A patch of exposed leucine, isoleucine and methionine poses a particular chemical problem. These side chains offer little in the way of directional bonds, so a binder has to recognize them largely by shape, while also accommodating the polar groups around them. We meet such a patch on a response regulator from Chitinophagaceae, possibly a single domain of the protein, and our binder is a nanobody. All the structures and binding effects here come from computation, and none has been measured.

The target sequence is MNKILVVDDDLDILSLVKIMLTMNQFNVEAISRWEEIDTCMHHFKPDLVLLDVSLGDADGRDICKQMRRAEETADVPVILFSANAEMGKFINDCRAQAFIPKPFELSHLINTIKTYLN

The starting nanobody is QVQLVETGGGLVQAGGSLRLSCAASGNIFSLEYMGWFRQAPGKQRELVAAINEEDGTIYADSVKGRFTISRDNTKGSVYLQMNSLKPEDTAVYYCAAILEGPSGATKMYWGRGTQVTVSS

Modelled complex:
Amino acid sequence: MNKILVVDDDLDILSLVKIMLTMNQFNVEAISRWEEIDTCMHHFKPDLVLLDVSLGDADGRDICKQMRRAEETADVPVILFSANAEMGKFINDCRAQAFIPKPFELSHLINTIKTYLN
Amino acid sequence: QVQLVETGGGLVQAGGSLRLSCAASGNIFSLEYMGWFRQAPGKQRELVAAINEEDGTIYADSVKGRFTISRDNTKGSVYLQMNSLKPEDTAVYYCAAILEGPSGATKMYWGRGTQVTVSS
Repeated sequence: MNKILVVDDDLDILSLVKIMLTMNQFNVEAISRWEEIDTCMHHFKPDLVLLDVSLGDADGRDICKQMRRAEETADVPVILFSANAEMGKFINDCRAQAFIPKPFELSHLINTIKTYLN
Repeated sequence: QVQLVETGGGLVQAGGSLRLSCAASGNIFSLEYMGWFRQAPGKQRELVAAINEEDGTIYADSVKGRFTISRDNTKGSVYLQMNSLKPEDTAVYYCAAILEGPSGATKMYWGRGTQVTVSS
């Protein structure tokens, strides 16, 4: 069962994605605070991260860049999501694998995640 | 556009049972998932159980074998049968529904919550 970490400070999005991914046979950890990412990467060791761009005073694109520089997380696939569709232009700069605009459809989210899992 | 109303909460002794009900009103034809979350004081809201249109179910590990979720799609209602209750189950229980919005995007709705208190 693939492990998905979801990071978003919107609790409704976290709850929605938790149901949708769990119902589709993923093991899901959902956190609302970017400060918890490093601890969760260590303990949960996700196979993929779904990462909101706007995380209060942090930016998911910068977090993705930091993940690429750390040996333990450099190869973990990252999908960015954001209500700002212009953010999709920047996924190559931070070496994210894909971008999902909010609001999103269930099938699109699931299919995108499956594309980047082995 | 969708309103959710929970009933059935209350005070119960450990080992007892309660049945929560949630009625949806409004645009109920697009309800893809319904479920229950709970939030104890000082804790994050956590998923308890959810059910889809085909009666596929998921449960938190802490409630498996004790709680049963069921659904009446014709009424837009979801139920949570809670057996063998423990003090650790004490929380506000929230009904949730996920449905397709006007643009096809998925949207989540919440009820106001119902208190469940399990005394030792």

Residues are numbered sequentially along each chain, with no antibody numbering scheme. The site centers on a target helix carrying D12, S15, L16, I19, T22 and M23, with target P103 through L106 alongside. The nanobody covers it with both its CDR loops and its framework. In each round a script makes substitutions in the nanobody, always starting from the incumbent, the best design so far.

We begin with Y33H+A50L. Y33 in CDR1 lies against target I19, M23 and L106, and A50 in CDR2 also meets I19. The predicted verdict on binding is strongly unfavorable. The variant finds no reliable pose, so we have no new contacts to inspect. Histidine may cover the patch less well, or leucine may crowd a space that fits alanine.

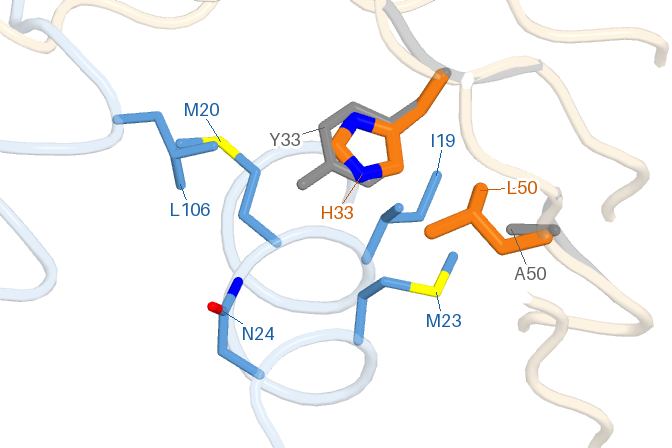
Y33H+A50L is laid onto the earlier design's pose near target I19, M23 and L106, with old side chains gray, new ones orange and target residues blue. Throughout, dashed lines are the polar contacts of just the one model drawn; only those that persist from model to model count as bonds in the text.

Round two is N52D, at a CDR2 position that grazes target M23. Assuming the binder acquires it, the complex is expected to be about as stable as before. Aspartate grazes M23 too, and its charge seems to matter little at so light a contact. We keep the starting design.

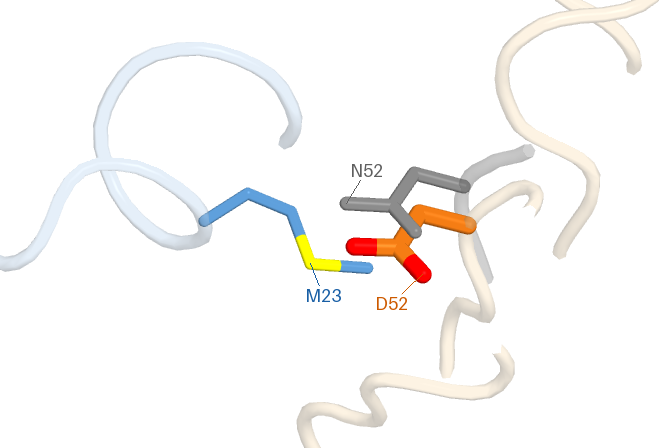
N52D is shown beside target M23.

Next comes K107R in CDR3, where the lysine only brushes target L16. Engineered into the incumbent, it roughly preserves predicted binding. Arginine keeps the positive charge and rests on target P103, but that contact brings no clear gain and the substitution is set aside.

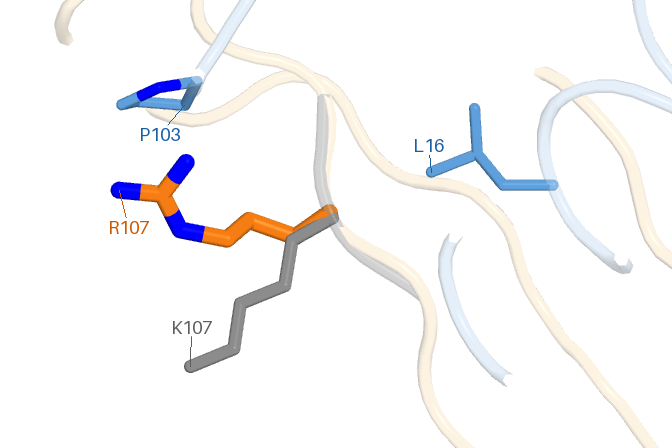
K107R is shown with target L16 and P103.

One position along, M108I replaces a methionine that sits on target S15 and L16. Here the computed verdict is favorable. Isoleucine keeps those partners and adds target D12. It is branched near the backbone and less flexible than methionine, so it may fit the helix with less freedom to lose. This becomes the incumbent.

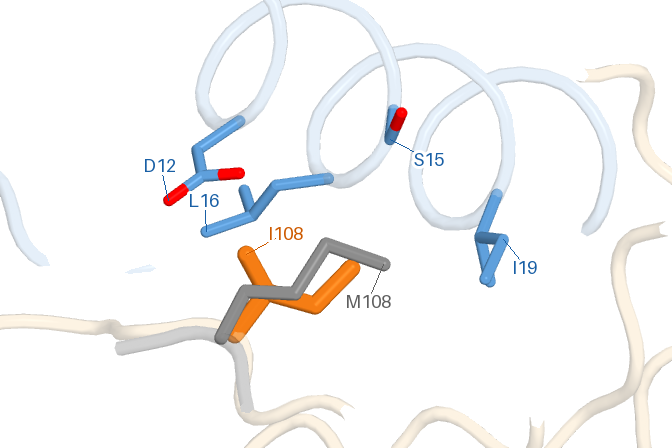
M108I is shown against target D12, S15, L16 and I19.

Round five combines N52F+I98V+K107V. In this incumbent N52 rests on target M23, I98 in CDR3 presses against target L16 and I19, and K107 skims L16. With these substitutions, the modelled complex is less stable. Phenylalanine still meets M23 and V107 still skims L16, but V98 now only just reaches its partners. Losing a carbon there is a plausible cause, though it is not tested alone.

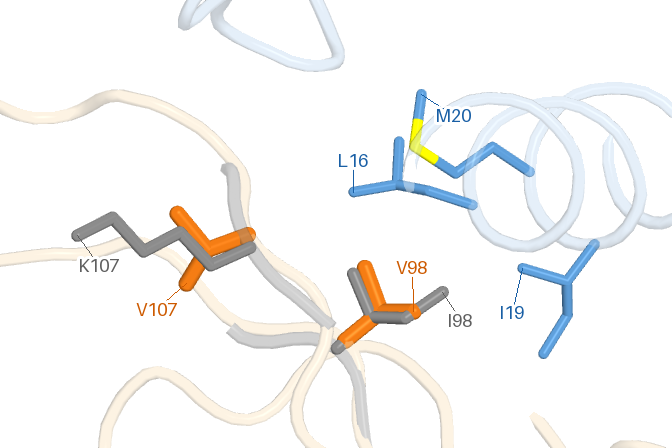
I98V and K107V are shown near target L16, I19 and M20.

Now take G56N+I98V+I108V. G56 in CDR2 has slight contact with target M23, while the isoleucines together cover target D12, S15, L16 and I19. The set loosens predicted binding. N56 stays marginal and V98 holds its partners this time, but V108 loses S15. Binder A50 also leaves I19, and binder E100 comes near the like charge of target E105. Thinner packing and repulsion could both contribute.

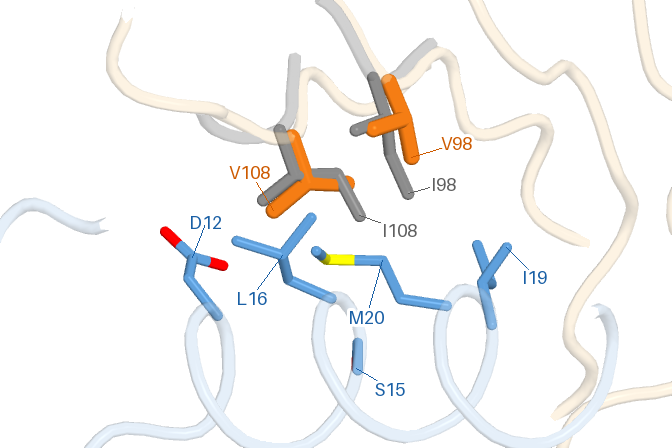
I108V and I98V are shown along target D12, S15, L16 and I19.

In I58V+I108T, the first isoleucine lies in CDR2 over target T22 and M23, and the second over target D12, S15 and L16. The predicted verdict is strongly unfavorable. Valine retains its partners, whereas threonine loses S15 and hardly reaches D12 and L16. That points toward position 108, where the side chain is now both smaller and more polar.

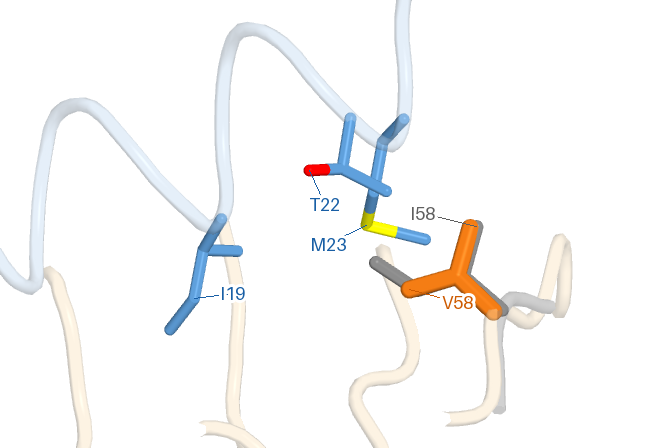
I58V is shown with target I19, T22 and M23.

Round eight tries N52D+T106V. N52 rests on target M23. Binder T106 in CDR3 touches target L16, makes a backbone-to-backbone hydrogen bond with target F104, and also bonds to the backbone of target F104 and L106. Given this pair, the complex is expected to be more stable. D52 only grazes M23. Valine gives up the hydroxyl's bonds but keeps the backbone pairing and packs against target L16, M20 and F104, while binder Y33 gains M20. Since N52D alone was neutral earlier, valine is the likelier cause: a methyl group seems to suit this greasy spot better than a hydroxyl. Both substitutions are carried forward.

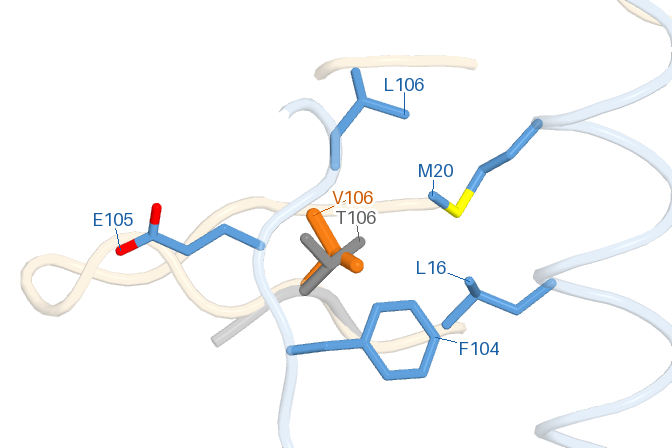
T106V is shown among target L16, M20, F104 and L106.

E53R reverses the charge of a CDR2 residue with no lasting target contact. Built into the incumbent, it leaves predicted binding about where it was. Arginine finds no steady partner either, which probably explains the indifference, and we keep glutamate.

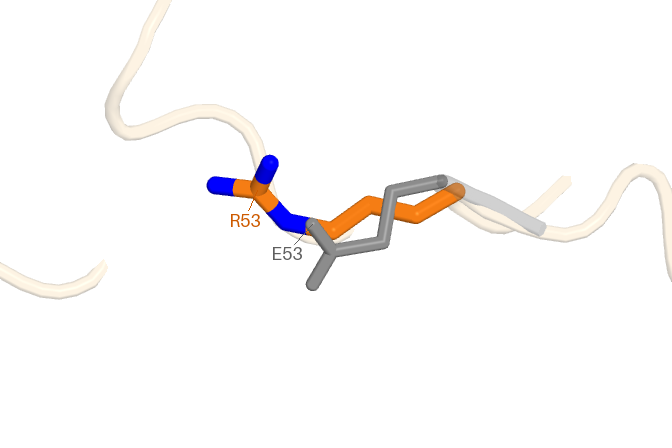
E53R is shown with no target residue close enough to be drawn.

With I108K we return to the isoleucine on target D12, S15 and L16. The computed verdict is strongly unfavorable, and no dependable pose emerges. We might imagine lysine pairing with D12, but a long, charged chain probably cannot replace compact hydrocarbon against L16.

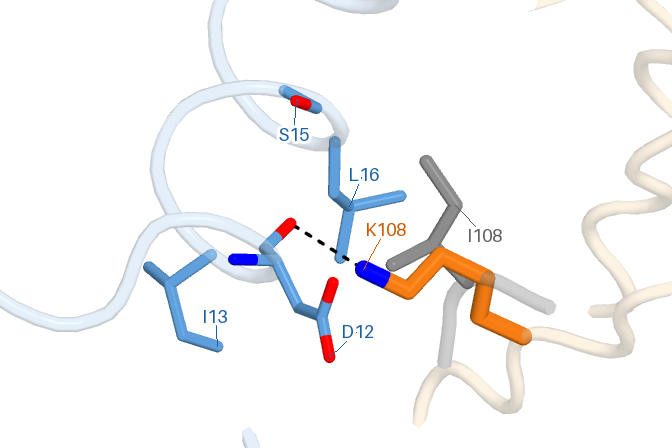
I108K is shown near target D12, I13, S15 and L16.

Round eleven is Y33W+I98T. The tyrosine now spans target I19, M20, M23 and L106, and the isoleucine covers target L16 and I19. Assuming both go in, the predicted complex is far less stable. Tryptophan misses L106, and threonine keeps only a trace of contact with L16. Binder A50 loses I19, and binder V106 loses M20 and its backbone bond. Framework Q44 and R45 pick up target A30 and L11, respectively, which suggests that the nanobody shifts when its central packing is disturbed.

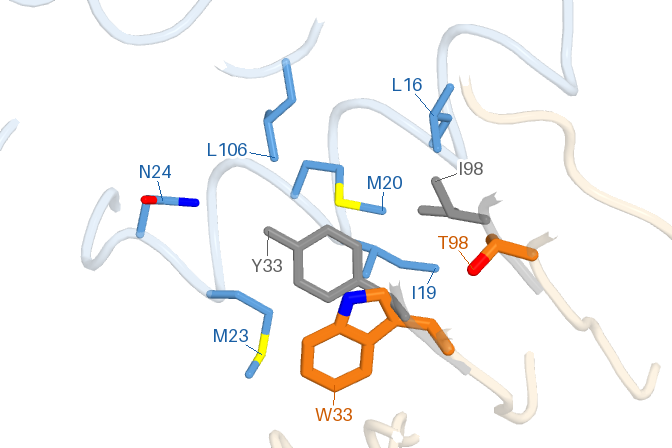
Y33W+I98T is shown with target L16, I19, M20, M23 and L106.

Y33I+T57Y+I108L changes that same tyrosine, a CDR2 threonine at the fringe of target M23, and the isoleucine on target D12, S15 and L16. Together they weaken modelled binding. Y57 remains at the fringe and leucine keeps isoleucine's partners, but I33 reaches only I19 and M23. Binder L47 and A50 also lose target K18 and I19, respectively. Hydrophobicity at position 33 may be insufficient without the ring's reach.

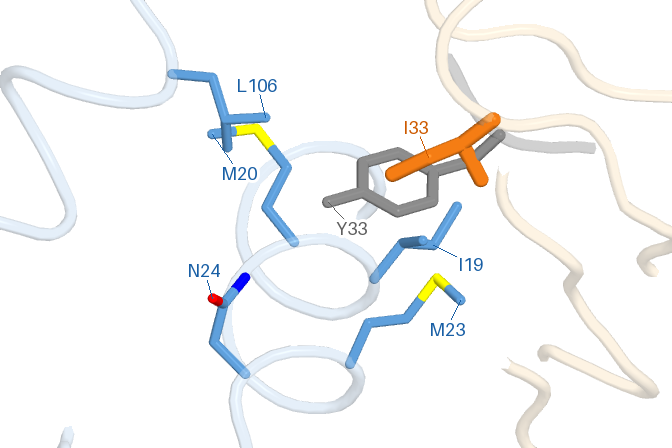
Y33I is shown with target I19, M20, M23 and L106.

We then see G56N by itself, where glycine just brushes target M23. The predicted verdict is neutral. Asparagine makes the same faint contact and is not kept. This suggests that the loss in round six came from the valines.

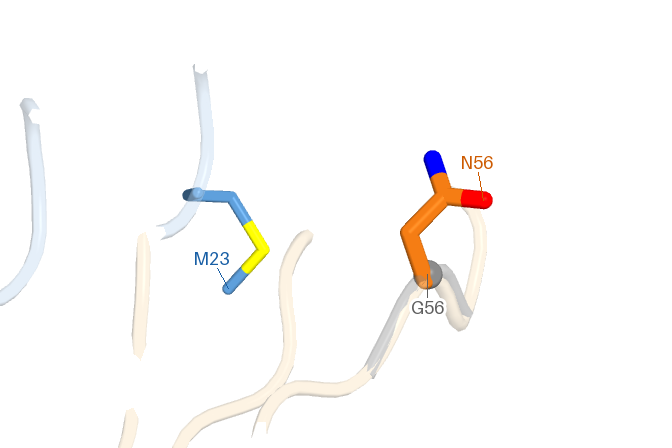
G56N is shown beside target M23.

Next is E32D+I58L+I108L. Binder E32 in CDR1 grazes target L106, I58 lies on target T22 and M23, and I108 on target D12, S15 and L16. With this set, we expect a less stable complex. The shorter aspartate has no steady contact, L58 keeps its partners, L108 loses S15, and binder L47 again loses target K18. Branching may matter at 108, although leucine is never tried there alone.

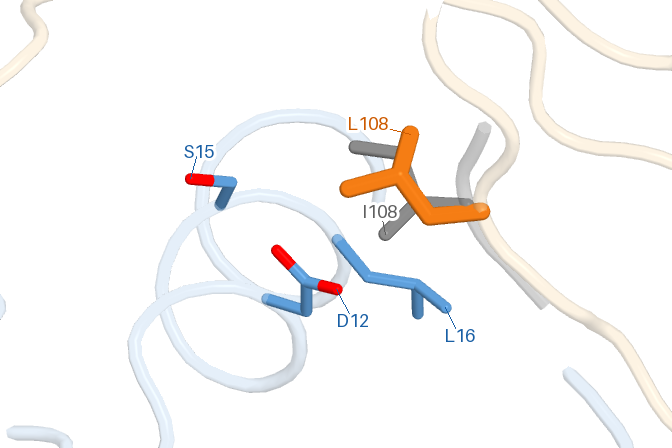
I108L is shown against target D12, S15 and L16.

I98W+G104N+I108Y falls entirely within CDR3. The isoleucines lie along the target helix from D12 to I19, and binder G104 skims target F104, E105 and L106. Engineered into the incumbent, the combination greatly loosens predicted binding. No convincing pose remains. The large rings may overfill the space against the helix, and replacing glycine may restrict the loop.

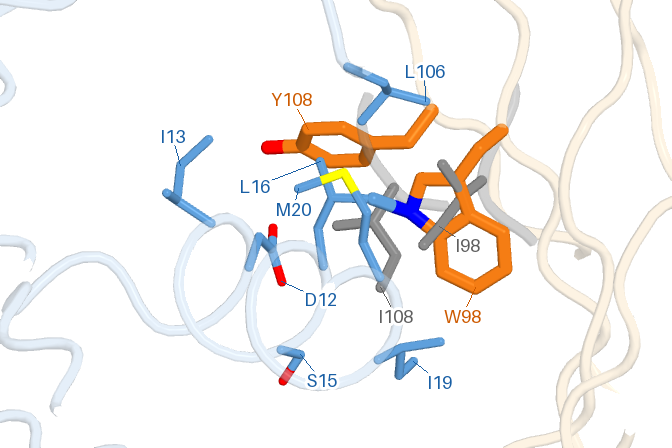
I108Y and I98W are shown near target D12, S15, L16, I19 and M20.

Round sixteen is D52V, at the aspartate that grazes target M23. The computed verdict is unfavorable. Valine touches M23 just as lightly, while binder Y33 loses target M20 and binder R45 gains target L11. The local contact does not explain the result, though asparagine and aspartate may support the CDR2 loop better than valine does.

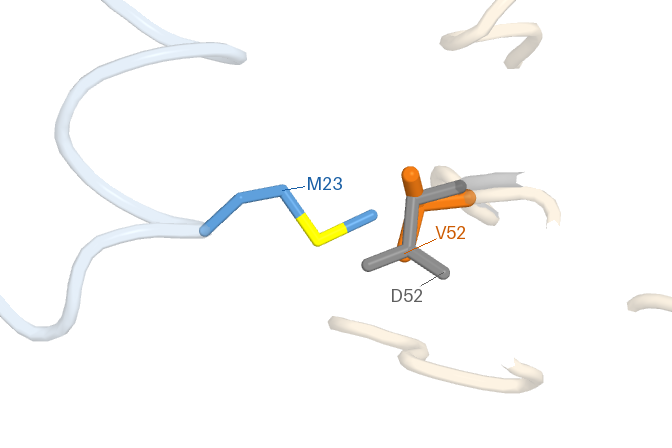
D52V is shown beside target M23.

Consider Y33K+D52E+I98L. Y33 spans target I19, M20, M23 and L106, D52 skims M23, and I98 covers target L16 and I19. Should the binder acquire all three, the modelled complex is less stable. Lysine retains only M23, glutamate settles on M23, and leucine trades L16 for M20. Binder V106 loses both its packing and its backbone bond with target F104. Binder Q44 gains hydrogen bonds to target A30 and S32, but these apparently cannot make up for the disrupted center.

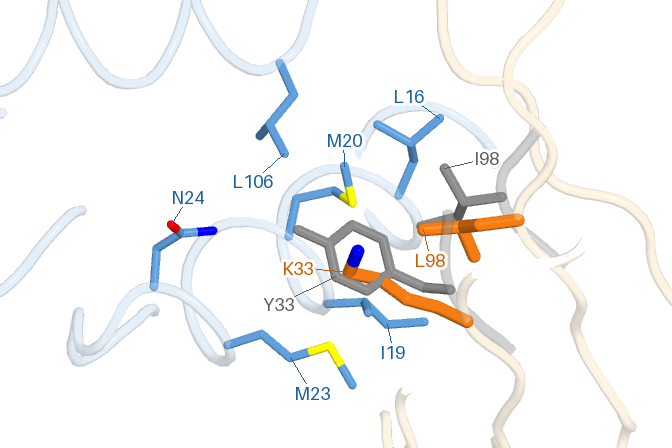
Y33K and I98L are shown with target L16, I19, M20, M23 and L106.

Round eighteen brings L31I+I58K+G101L. L31 in CDR1 and G101 in CDR3 have no persistent target contact, and I58 lies on target T22 and M23. These substitutions tighten predicted binding. Lysine keeps that packing and adds a hydrogen bond to target Q25, as suits a hydrocarbon stem with a polar tip at the patch's edge. Binder L47 gains T22, and binder A50 moves from target I19 to M23. I31 and L101 still have no steady partners but could influence loop shape, so we cannot credit lysine alone. All three enter the incumbent.

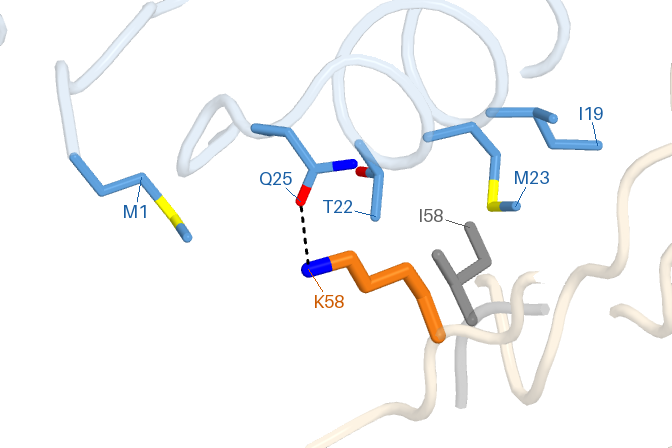
I58K is shown with target T22, M23 and Q25.

A105I enlarges a CDR3 alanine that rests on target P103. The predicted verdict is neutral. Isoleucine adds target F104, but binder Y33 loses target L106 and binder L47 loses target T22. The gain and losses may cancel, and alanine stays.

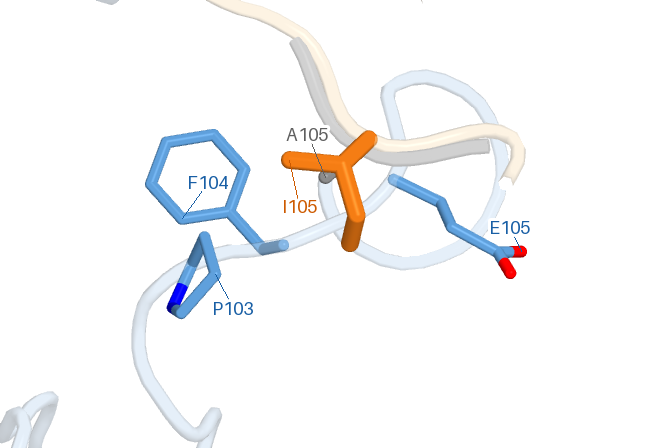
A105I is shown with target P103, F104 and E105.

The best design overall is therefore the one from round eighteen, carrying L31I+N52D+I58K+G101L+T106V+M108I. It has a confidently modelled interface and is predicted to bind far better than the starting nanobody.

Its sequence is QVQLVETGGGLVQAGGSLRLSCAASGNIFSIEYMGWFRQAPGKQRELVAAIDEEDGTKYADSVKGRFTISRDNTKGSVYLQMNSLKPEDTAVYYCAAILELPSGAVKIYWGRGTQVTVSS

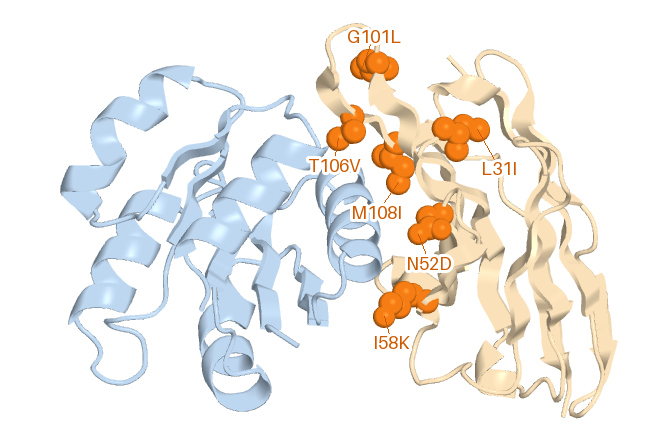
The whole final complex is shown with the target pale blue, the binder pale orange and the side chains that differ from the start as orange spheres.

So what does this target want? The predictions favor closely fitted hydrocarbon over its L16, I19 and M20. On the binder, that means isoleucine at 108, isoleucine at 98, and valine at 106 with its backbone bonded to target F104. They favor tyrosine at 33, reaching from target I19 and M23 to L106 and hydrogen bonding to target N24. Every variant that replaces Y33 or I98 fares worse, though always in company with other substitutions. Binder F37, L47, A50 and W110 complete the cover over the helix.

Polar groups are favored around the rim, where binder W110 bonds to target D12, binder K58 to target Q25, and binder Q44 to target A30 and S32. Binder position 52 does well with aspartate or asparagine, while the single changes at 53, 56, 105 and 107 make little difference. The predictions argue against lysine at 108 and valine at 52. With less certainty, they also argue against shorter, polar or bulky aromatic side chains at 98 and 108, and against changes that pull CDR3 away from the backbone of target F104.